User: An aspartate on a helix of the target, ribonuclease VapC, sits against a heavy-chain loop of this antibody Fv.

Target: MTFVPDASIAAAWVLPDEDAPLADSALDRLGAETAKVPNVFWHELRNLLLTAQRRGRIDQRHADASIARLRLLPIMCPGETDDLQVMSLARSHQLTAYDASYLALAIREGCALVSLDRRLTGSAAAEGVPAFS

Starting antibody: VH: DVKLVESGGGLVKPGGSLKLSCAASGFTFSKYRMSWVRQTPEKRLEWVAIIRVSPSNKYYSDSVKGRFTISRDNAKNTLYLQMSSLKSEDTAMYYCTRMGKGKLPFWGPEYWGQGTSVTVSS VL: DIQMTQSPASLSASVGETVTITCRASGNIYLFVAWYQQKQGKSPQLLVYNGDNLADGVPSRFSGSGSGTQYSLKINSLQPEDFGSYYCQHGNFRIMTFGGGTKLEIK

A model of the two together, with the target as the first chain:
């Protein structure tokens, strides 16, 4: 089986001051299951880590190590989602194009979207995306 | 107190089989990844197998893949290692371990049992 | 797969001395290192995880350090109860590998 985590889930794996049982469950499922992400995932994650560093939550050594740790995980990027689908989902659910990219991928792959953002998970439920369990 | 008690070790001939058990107590067993680690007579530590919270999610070292099966019974708080096609190089002390759970992933044993001895000899 | 090379294989030191045990990885392991102590006749016990975090109840005379491919365990002011073997360990979501061990003997 596979699932689509967003950057908020991956941030909870590496940031020391974030506690998210949903993210822990997603991490535990990797290995037998592959995570799939849109290209924007890695861009968002790098930005989150740099922002955390600038705010003093982590230092440079931790930020660099966090990227490397995440690259050891079976997180696949299967290529770009359909622009028209992304734009349609963004309009229908009042999502950013970034969030709509995660939703479009979850729909395409027929698998659960895992996120700490309730608007994004609510949009996934409205589209009939399977619940992560 | 976290407690892990291994059993089922013994003397077995090459090509034989054994099933190891590990009784767990003092924690919510179903919420932790578990592993088997063995220590050779030369005192080297070798990873054998890992089972995650989902019992179907299993990993094996190359030296045992295809011969050993790790499993867990969450209702009985018990970890298992089914060993088959045993070889002399499988002779070791076998430790049941509870893997770490922290916020930054720690992929290693946090708690160890006392071990059960397996000797493969003609 | 990452291989861990631990040195020295054995070490003799006196009570009160400071000792350092080194572990080298075959590739960058980004702080995914733990250290274990095994006293004679006992199972291993966690000392340090994620490179430099002390496990609960471990005395502050123990410290881990390093980056990239080179990691160390330092024991300040060696005590009689510190005798035994020490192992480094690297792991990720599906594999674990251990260093060859260091036997620490008091002189």
């Amino acid at each position: 089986m596979t699932f689509v985590p967003d950057a908020s889930i991956a941030a909870a794996w590496v940031l020391p001051d974030e506690d998210a049982p949903l993210a822990d469950s997603a991490l535990d499922r990797l290995g037998a299951e592959t995570a799939k992400v849109p290209n924007v995932f890695w861009h968002e994650l790098r930005n989150l880590l740099l922002t955390a560093q600038r705010r003093g939550r982590i230092d440079q050594r931790h930020a660099d190590a966090s990227i490397a740790r995440l690259r050891l995980l079976p997180i696949m990027c299967p290529g770009e989602t359909d622009d028209l689908q992304v734009m349609s989902l963004a309009r229908s659910h009042q999502l950013t194009a970034y969030d709509a990219s995660y939703l479009a991928l979850a729909i395409r792959e027929g698998c659960a979207l895992v996120s700490l953002d309730r608007r994004l998970t609510g949009s996934a439920a409205a589209e009939g995306v399977p619940a992560f369990s | 107190d976290v407690k892990l008690v291994e059993s089922g070790g013994g003397l077995v001939k090459p090509g034989g089989s054994l099933k190891l058990s590990c009784a767990a107590s003092g924690f919510t067993f179903s919420k932790y990844r578990m592993s088997w680690v063995r220590q050779t007579p030369e005192k080297r530590l070798e990873w054998v197998a890992i089972i995650r919270v989902s019992p179907s999610n299993k990993y094996y070292s190359d030296s045992v893949k295809g011969r050993f099966t790790i499993s867990r019974d969450n209702a009985k708080n018990t970890l298992y290692l089914q060993m088959s096609s045993l070889k002399s190089e499988d002779t070791a002390m076998y430790y049941c371990t509870r893997m770490g759970k922290g916020k930054l992933p720690f992929w290693g044993p946090e708690y160890w049992g006392q071990g059960t001895s397996v000797t493969v000899s003609s | 797969d990452i291989q861990m090379t631990q040195s020295p294989a054995s070490l003799s030191a006196s009570v009160g001395e400071t000792v350092t045990i080194t572990c080298r990885a075959s590739g960058n392991i980004y702080l995914f290192v733990a250290w274990y102590q095994q006293k004679q006749g006992k199972s291993p016990q966690l000392l340090v995880y994620n490179g430099d975090n002390l496990a609960d109840g471990v005395p502050s005379r123990f410290s881990g350090s390093g980056s990239g491919t080179q990691y160390s365990l330092k024991i300040n002011s060696l005590q009689p109860e510190d005798f035994g073997s020490y192992y480094c360990q690297h792991g990720n979501f599906r594999i674990m590998t251990f260093g060859g061990g260091t036997k620490l003997e008091i002189k």

How do they meet?

Advisor: Every structure and binding outcome here is computed, not measured. With each chain numbered sequentially, that aspartate is target D28, held by heavy-chain R52, V53 and N57 in CDR-H2. The light chain covers a second patch, from target R61 to P74. Each round is compared with the parent, the best design so far.

User: What does light-chain F93->I do?

Advisor: Predicted binding is weaker, so the parent stays. In CDR-L3, the phenylalanine rests against target G31, L72, L73 and P74. The variant cannot be placed reliably, but a smaller, branched side chain may cover that surface less well.

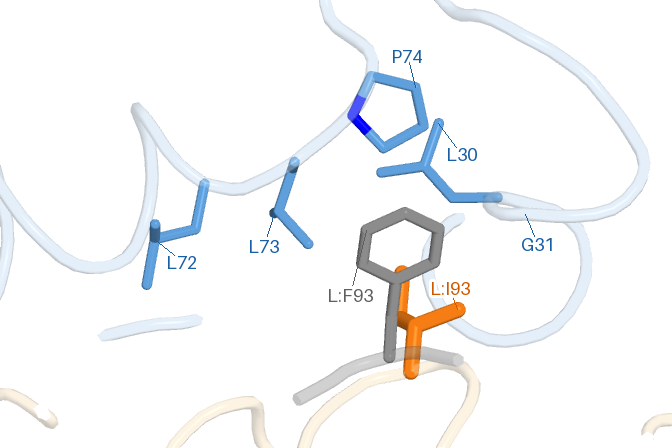
Light-chain F93->I, with the old side chain gray, the new one orange, and target residues including G31, L72, L73 and P74 blue. The close-ups each come from a single predicted structure, whose polar contacts are dashed; the text goes by what most predictions agree on, which may be fewer bonds.

User: And heavy-chain V53->G with light-chain L31->V?

Advisor: The pair weakens predicted binding and is dropped. In the parent, heavy-chain V53 touches target D28 and hydrogen-bonds to it through its backbone, while light-chain L31 in CDR-L1 meets target R61. Both side chains shrink, but with no dependable pose, neither change can be singled out.

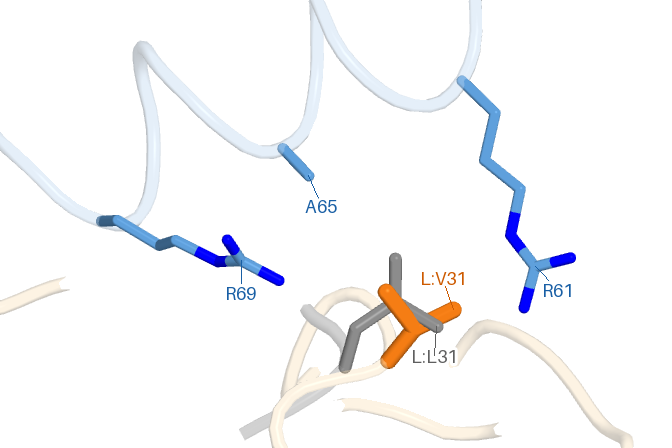
Light-chain L31->V, overlaid on the parent's pose, near target R61, A65 and R69.

User: What about light-chain F93->W?

Advisor: Predicted binding is about the same, and F93 stays. Tryptophan still covers target G31, L73 and P74 and hydrogen-bonds to the L72 backbone, while light-chain Y30 loses touch with target A65. Either aromatic ring seems to suit this patch.

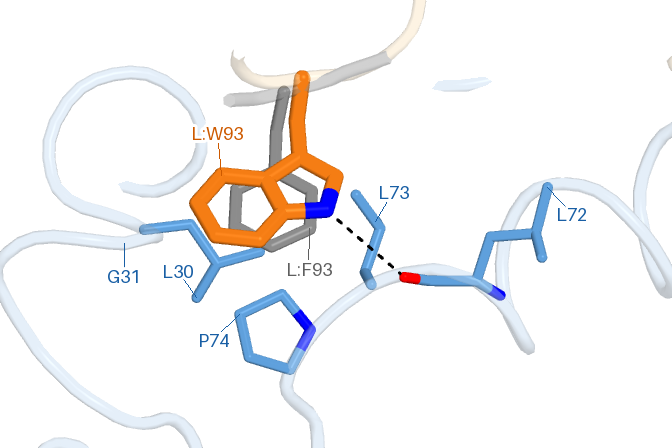
Light-chain F93->W beside target G31, L72, L73 and P74.

User: How does heavy-chain S54->L fare?

Advisor: It leaves predicted binding essentially unchanged and is not kept. The CDR-H2 serine only grazes target D28, whereas leucine bonds to it through the backbone, and heavy-chain P105 gains contact with target R69. These additions bring no evident benefit.

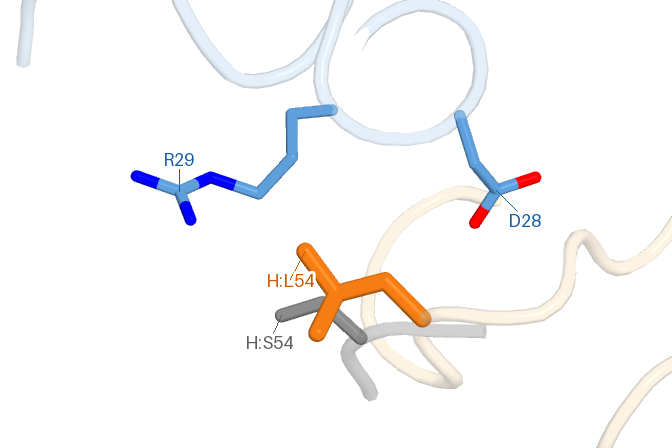
Heavy-chain S54->L near target D28 and R29.

User: And light-chain G51->A?

Advisor: Predicted binding holds level, so the parent stands. Neither residue at this CDR-L2 position makes lasting contact with the target, which probably leaves the added methyl little to do.

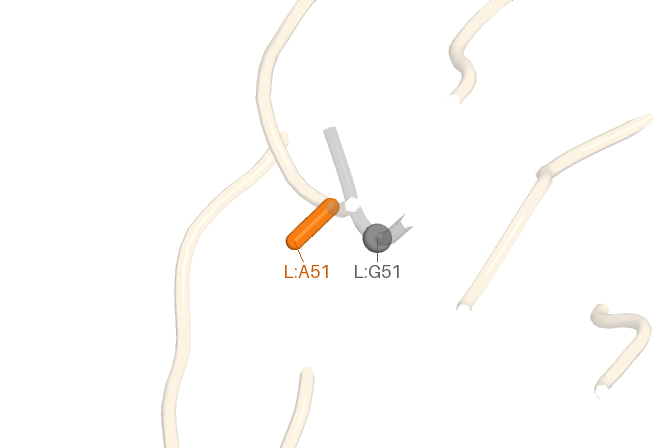
Light-chain G51->A, with no target residue near enough to draw.

User: What happens with heavy-chain R52->Q plus light-chain L31->P?

Advisor: Predicted binding is weaker, and both are discarded. Heavy-chain R52 forms a salt bridge with target D28 and hydrogen-bonds to the backbone of target L27, D28 and L30. Glutamine is shorter and neutral, while proline could distort the light-chain loop facing target R61. The variant's placement is uncertain, and either change could be responsible.

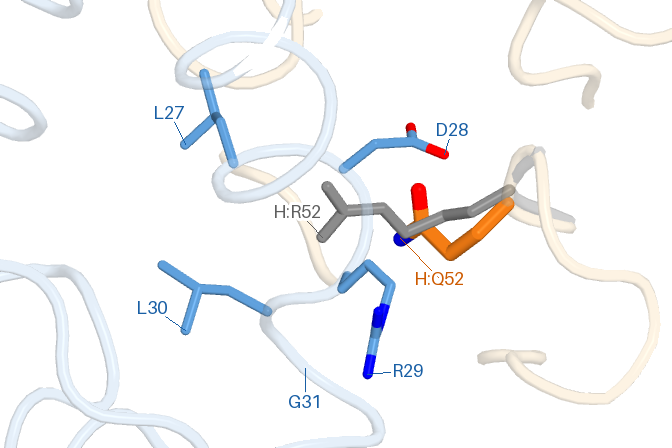
Heavy-chain R52->Q, overlaid on the parent's pose, near target L27, D28 and L30.

User: And heavy-chain R52->D alone?

Advisor: This gives weaker predicted binding, so arginine stays. Its bonds give way to a negative charge beside target D28, and heavy-chain V53 and N57 lose their hydrogen bonds to that residue too. Repulsion plausibly unsettles the loop.

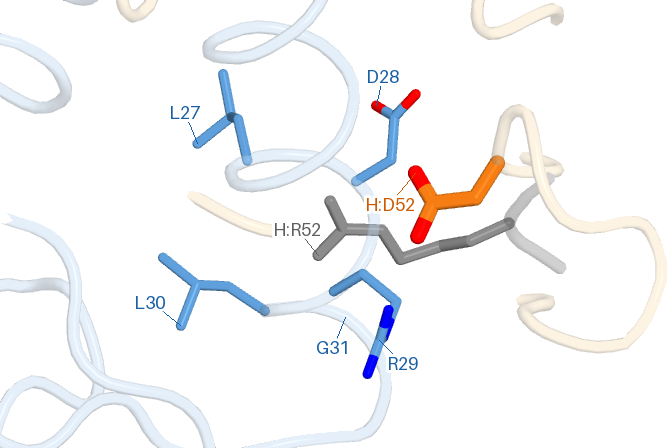
Heavy-chain R52->D beside target L27, D28 and L30.

User: What does light-chain Y30->L do?

Advisor: It weakens predicted binding and is set aside. This CDR-L1 tyrosine lies over target A65 and A68, with its backbone bonded to target R69. No trustworthy pose emerges for leucine, though a broad ring may better fit the shallow surface that alanines leave on a helix.

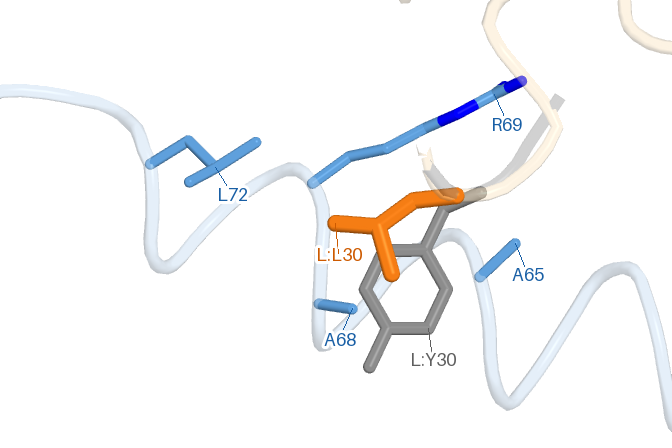
Light-chain Y30->L near target A65, A68, R69 and L72.

User: How about heavy-chain R33->W with heavy-chain G102->P?

Advisor: Predicted binding is stronger, and this becomes the parent. In CDR-H1, arginine hardly reaches target D28, whereas tryptophan hydrogen-bonds to it. In CDR-H3, proline brushes target D24 and L27, where glycine has no stable contact, and may stiffen the loop. Heavy-chain K103 and light-chain R94 also gain bonds to the backbone of target A12 and G31, respectively. The credit belongs to the pair, since neither is tried alone.

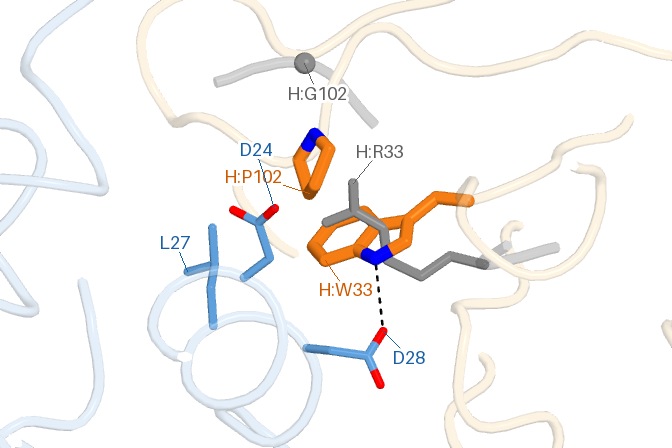
Heavy-chain R33->W and G102->P near target D24, L27 and D28.

User: And heavy-chain R52->I?

Advisor: Predicted binding is far weaker, so the change is rejected. Isoleucine still touches target D28, but its side chain cannot donate hydrogen bonds to the backbone of target L27, D28 and L30. Light-chain R94 also loses its bond to target G31. Bulk apparently cannot replace arginine's polar tip.

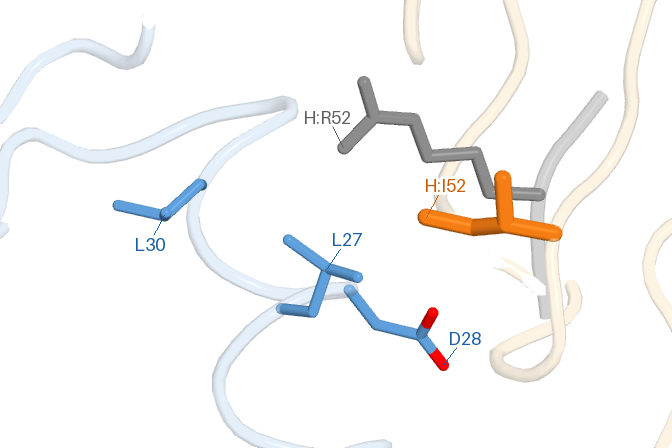
Heavy-chain R52->I beside target L27, D28 and L30.

User: What about heavy-chain S54->T?

Advisor: There is no real shift in predicted binding, and serine stays. In this parent its backbone already bonds to target D28. Threonine keeps that bond and adds one through its hydroxyl, perhaps redundant around an aspartate so well supplied with partners.

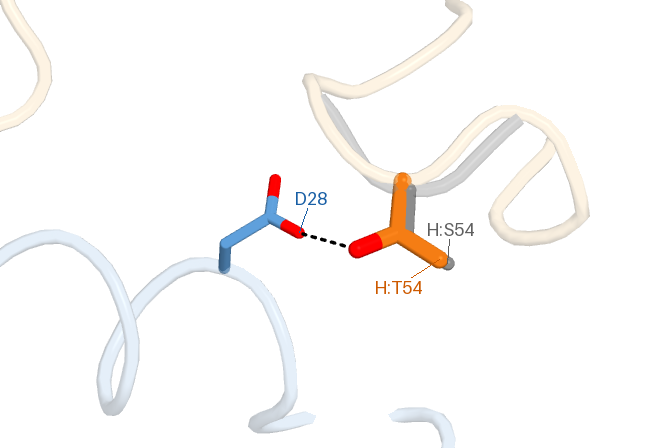
Heavy-chain S54->T beside target D28.

User: And light-chain R94->V?

Advisor: Predicted binding is much the same, so the parent is retained. Valine gives up the CDR-L3 arginine's bond to the target G31 backbone and finds no steady replacement, suggesting that bond is dispensable.

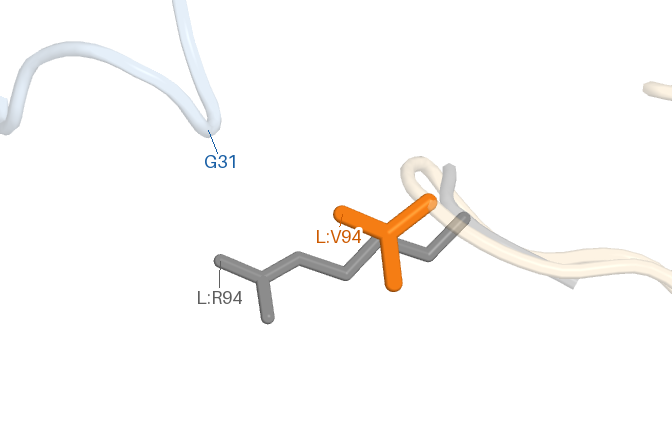
Light-chain R94->V near target G31.

User: What comes of light-chain F32->M?

Advisor: It strengthens predicted binding and is carried forward. Both side chains lie against target R69, but with methionine in CDR-L1, light-chain L31 gains contact with target H62 and A65, and heavy-chain L104 with target L73. The flexible side chain may let its neighbours settle closer.

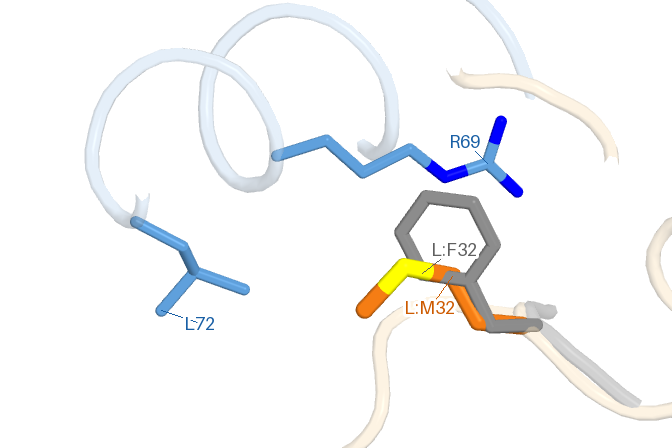
Light-chain F32->M beside target R69 and L72.

User: And heavy-chain V53->R?

Advisor: Predicted binding stays about level, and valine remains. Arginine keeps the backbone bond to target D28 and leans against that residue without forming a salt bridge, so its charge seems to go unused.

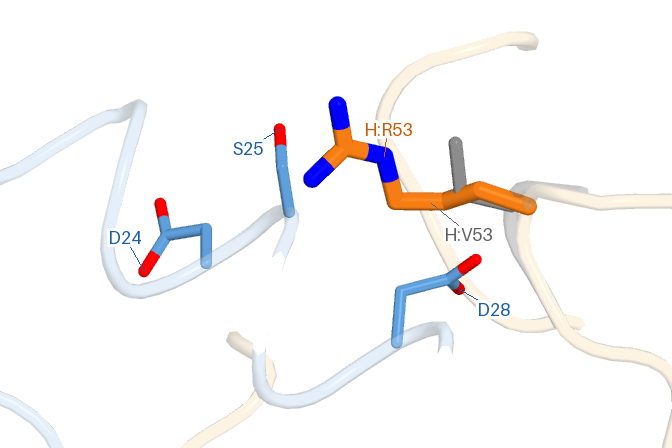
Heavy-chain V53->R near target D24, S25 and D28.

User: How does light-chain N50->L fare?

Advisor: Predicted binding comes out weaker, so asparagine stays. From CDR-L2 it hydrogen-bonds to target H62 and R69, whereas leucine merely rests on H62. Heavy-chain K103 also loses its bond to target A12. This polar spot appears to need a hydrogen-bonding partner.

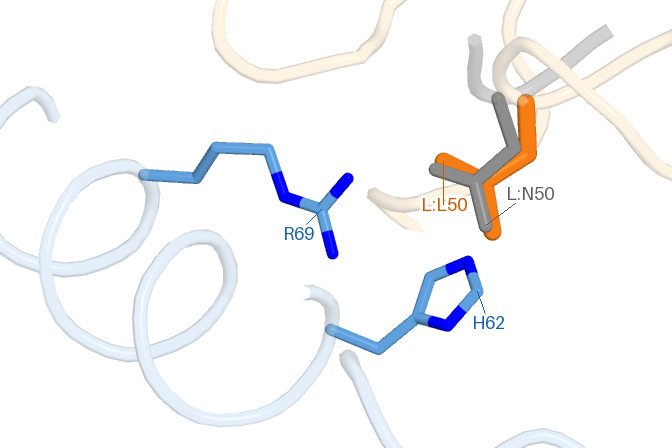
Light-chain N50->L beside target H62 and R69.

User: What about light-chain L31->Y with light-chain N50->S?

Advisor: Together they make predicted binding weaker, and neither is kept. Tyrosine retains leucine's contact with target R61 but not H62 or A65. Serine loses the bonds to target H62 and R69 and only skims R61. Light-chain Y30 also loses target A65, and light-chain G66 its backbone bond to target R61. Tyrosine may be too bulky, serine too short, or both.

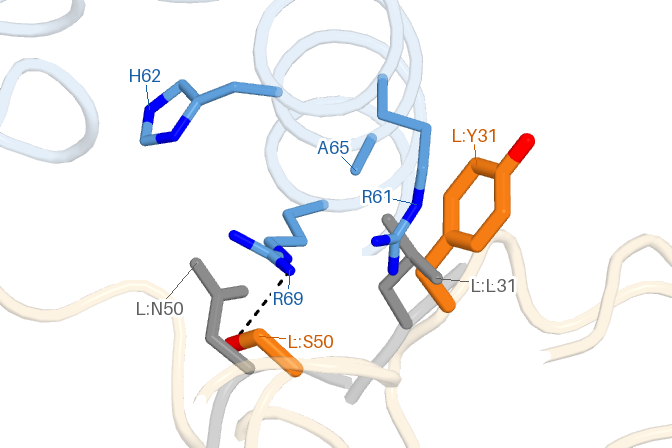
Light-chain L31->Y and N50->S near target R61, H62, A65 and R69.

User: And heavy-chain W107->L?

Advisor: Predicted binding is stronger, making this the new parent. The CDR-H3 tryptophan scarcely meets target L27, leucine has no persistent target contact, and heavy-chain K103 loses a bond to the target L15 backbone. The contacts do not explain the gain.

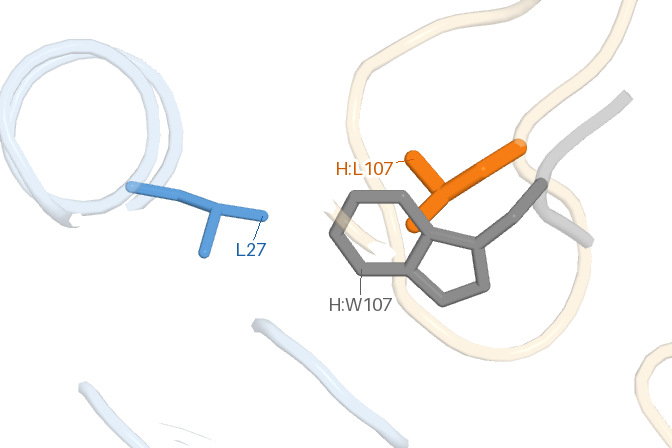
Heavy-chain W107->L near target L27.

User: Which design is best overall, and what does this target want?

Advisor: The best carries heavy-chain R33->W, G102->P and W107->L with light-chain F32->M. Its predicted binding is far stronger than the starting design's, and its interface is modelled with confidence.

Final antibody: VH: DVKLVESGGGLVKPGGSLKLSCAASGFTFSKYWMSWVRQTPEKRLEWVAIIRVSPSNKYYSDSVKGRFTISRDNAKNTLYLQMSSLKSEDTAMYYCTRMGKPKLPFLGPEYWGQGTSVTVSS VL: DIQMTQSPASLSASVGETVTITCRASGNIYLMVAWYQQKQGKSPQLLVYNGDNLADGVPSRFSGSGSGTQYSLKINSLQPEDFGSYYCQHGNFRIMTFGGGTKLEIK

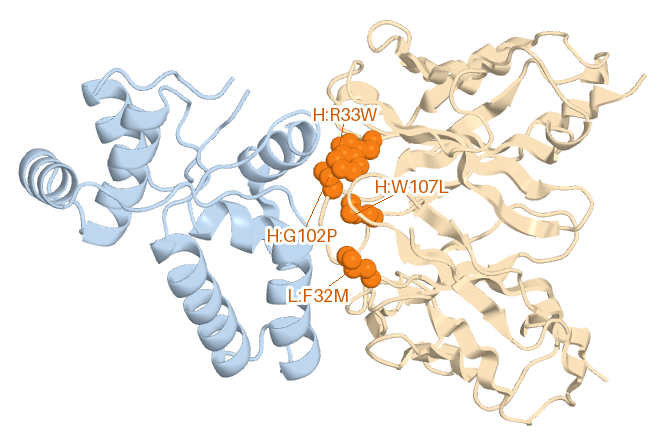
The final complex, with the target pale blue, the antibody pale orange, and side chains that differ from the start as orange spheres.

The predictions favor surrounding target D28 with hydrogen-bond donors: heavy-chain W33, S54, N57, the V53 backbone and especially R52, whose long side chain reaches the target backbone. In CDR-H3, heavy-chain P102 rests on target D24, heavy-chain K101 pairs with target D19, and heavy-chain L104 nestles among target V14, R69, L70 and L73, though none of these is tested alone.

On the second patch, they favor aromatic rings at light-chain positions 30 and 93, leucine at 31, flexible methionine at 32, and asparagine at 50 to bond with target H62 and R69.

They disfavor an acidic or aliphatic replacement for heavy-chain R52, branched aliphatic side chains in place of light-chain Y30 or F93, and leucine in place of light-chain N50. Extra contacts at heavy-chain positions 53 and 54 bring no clear predicted gain.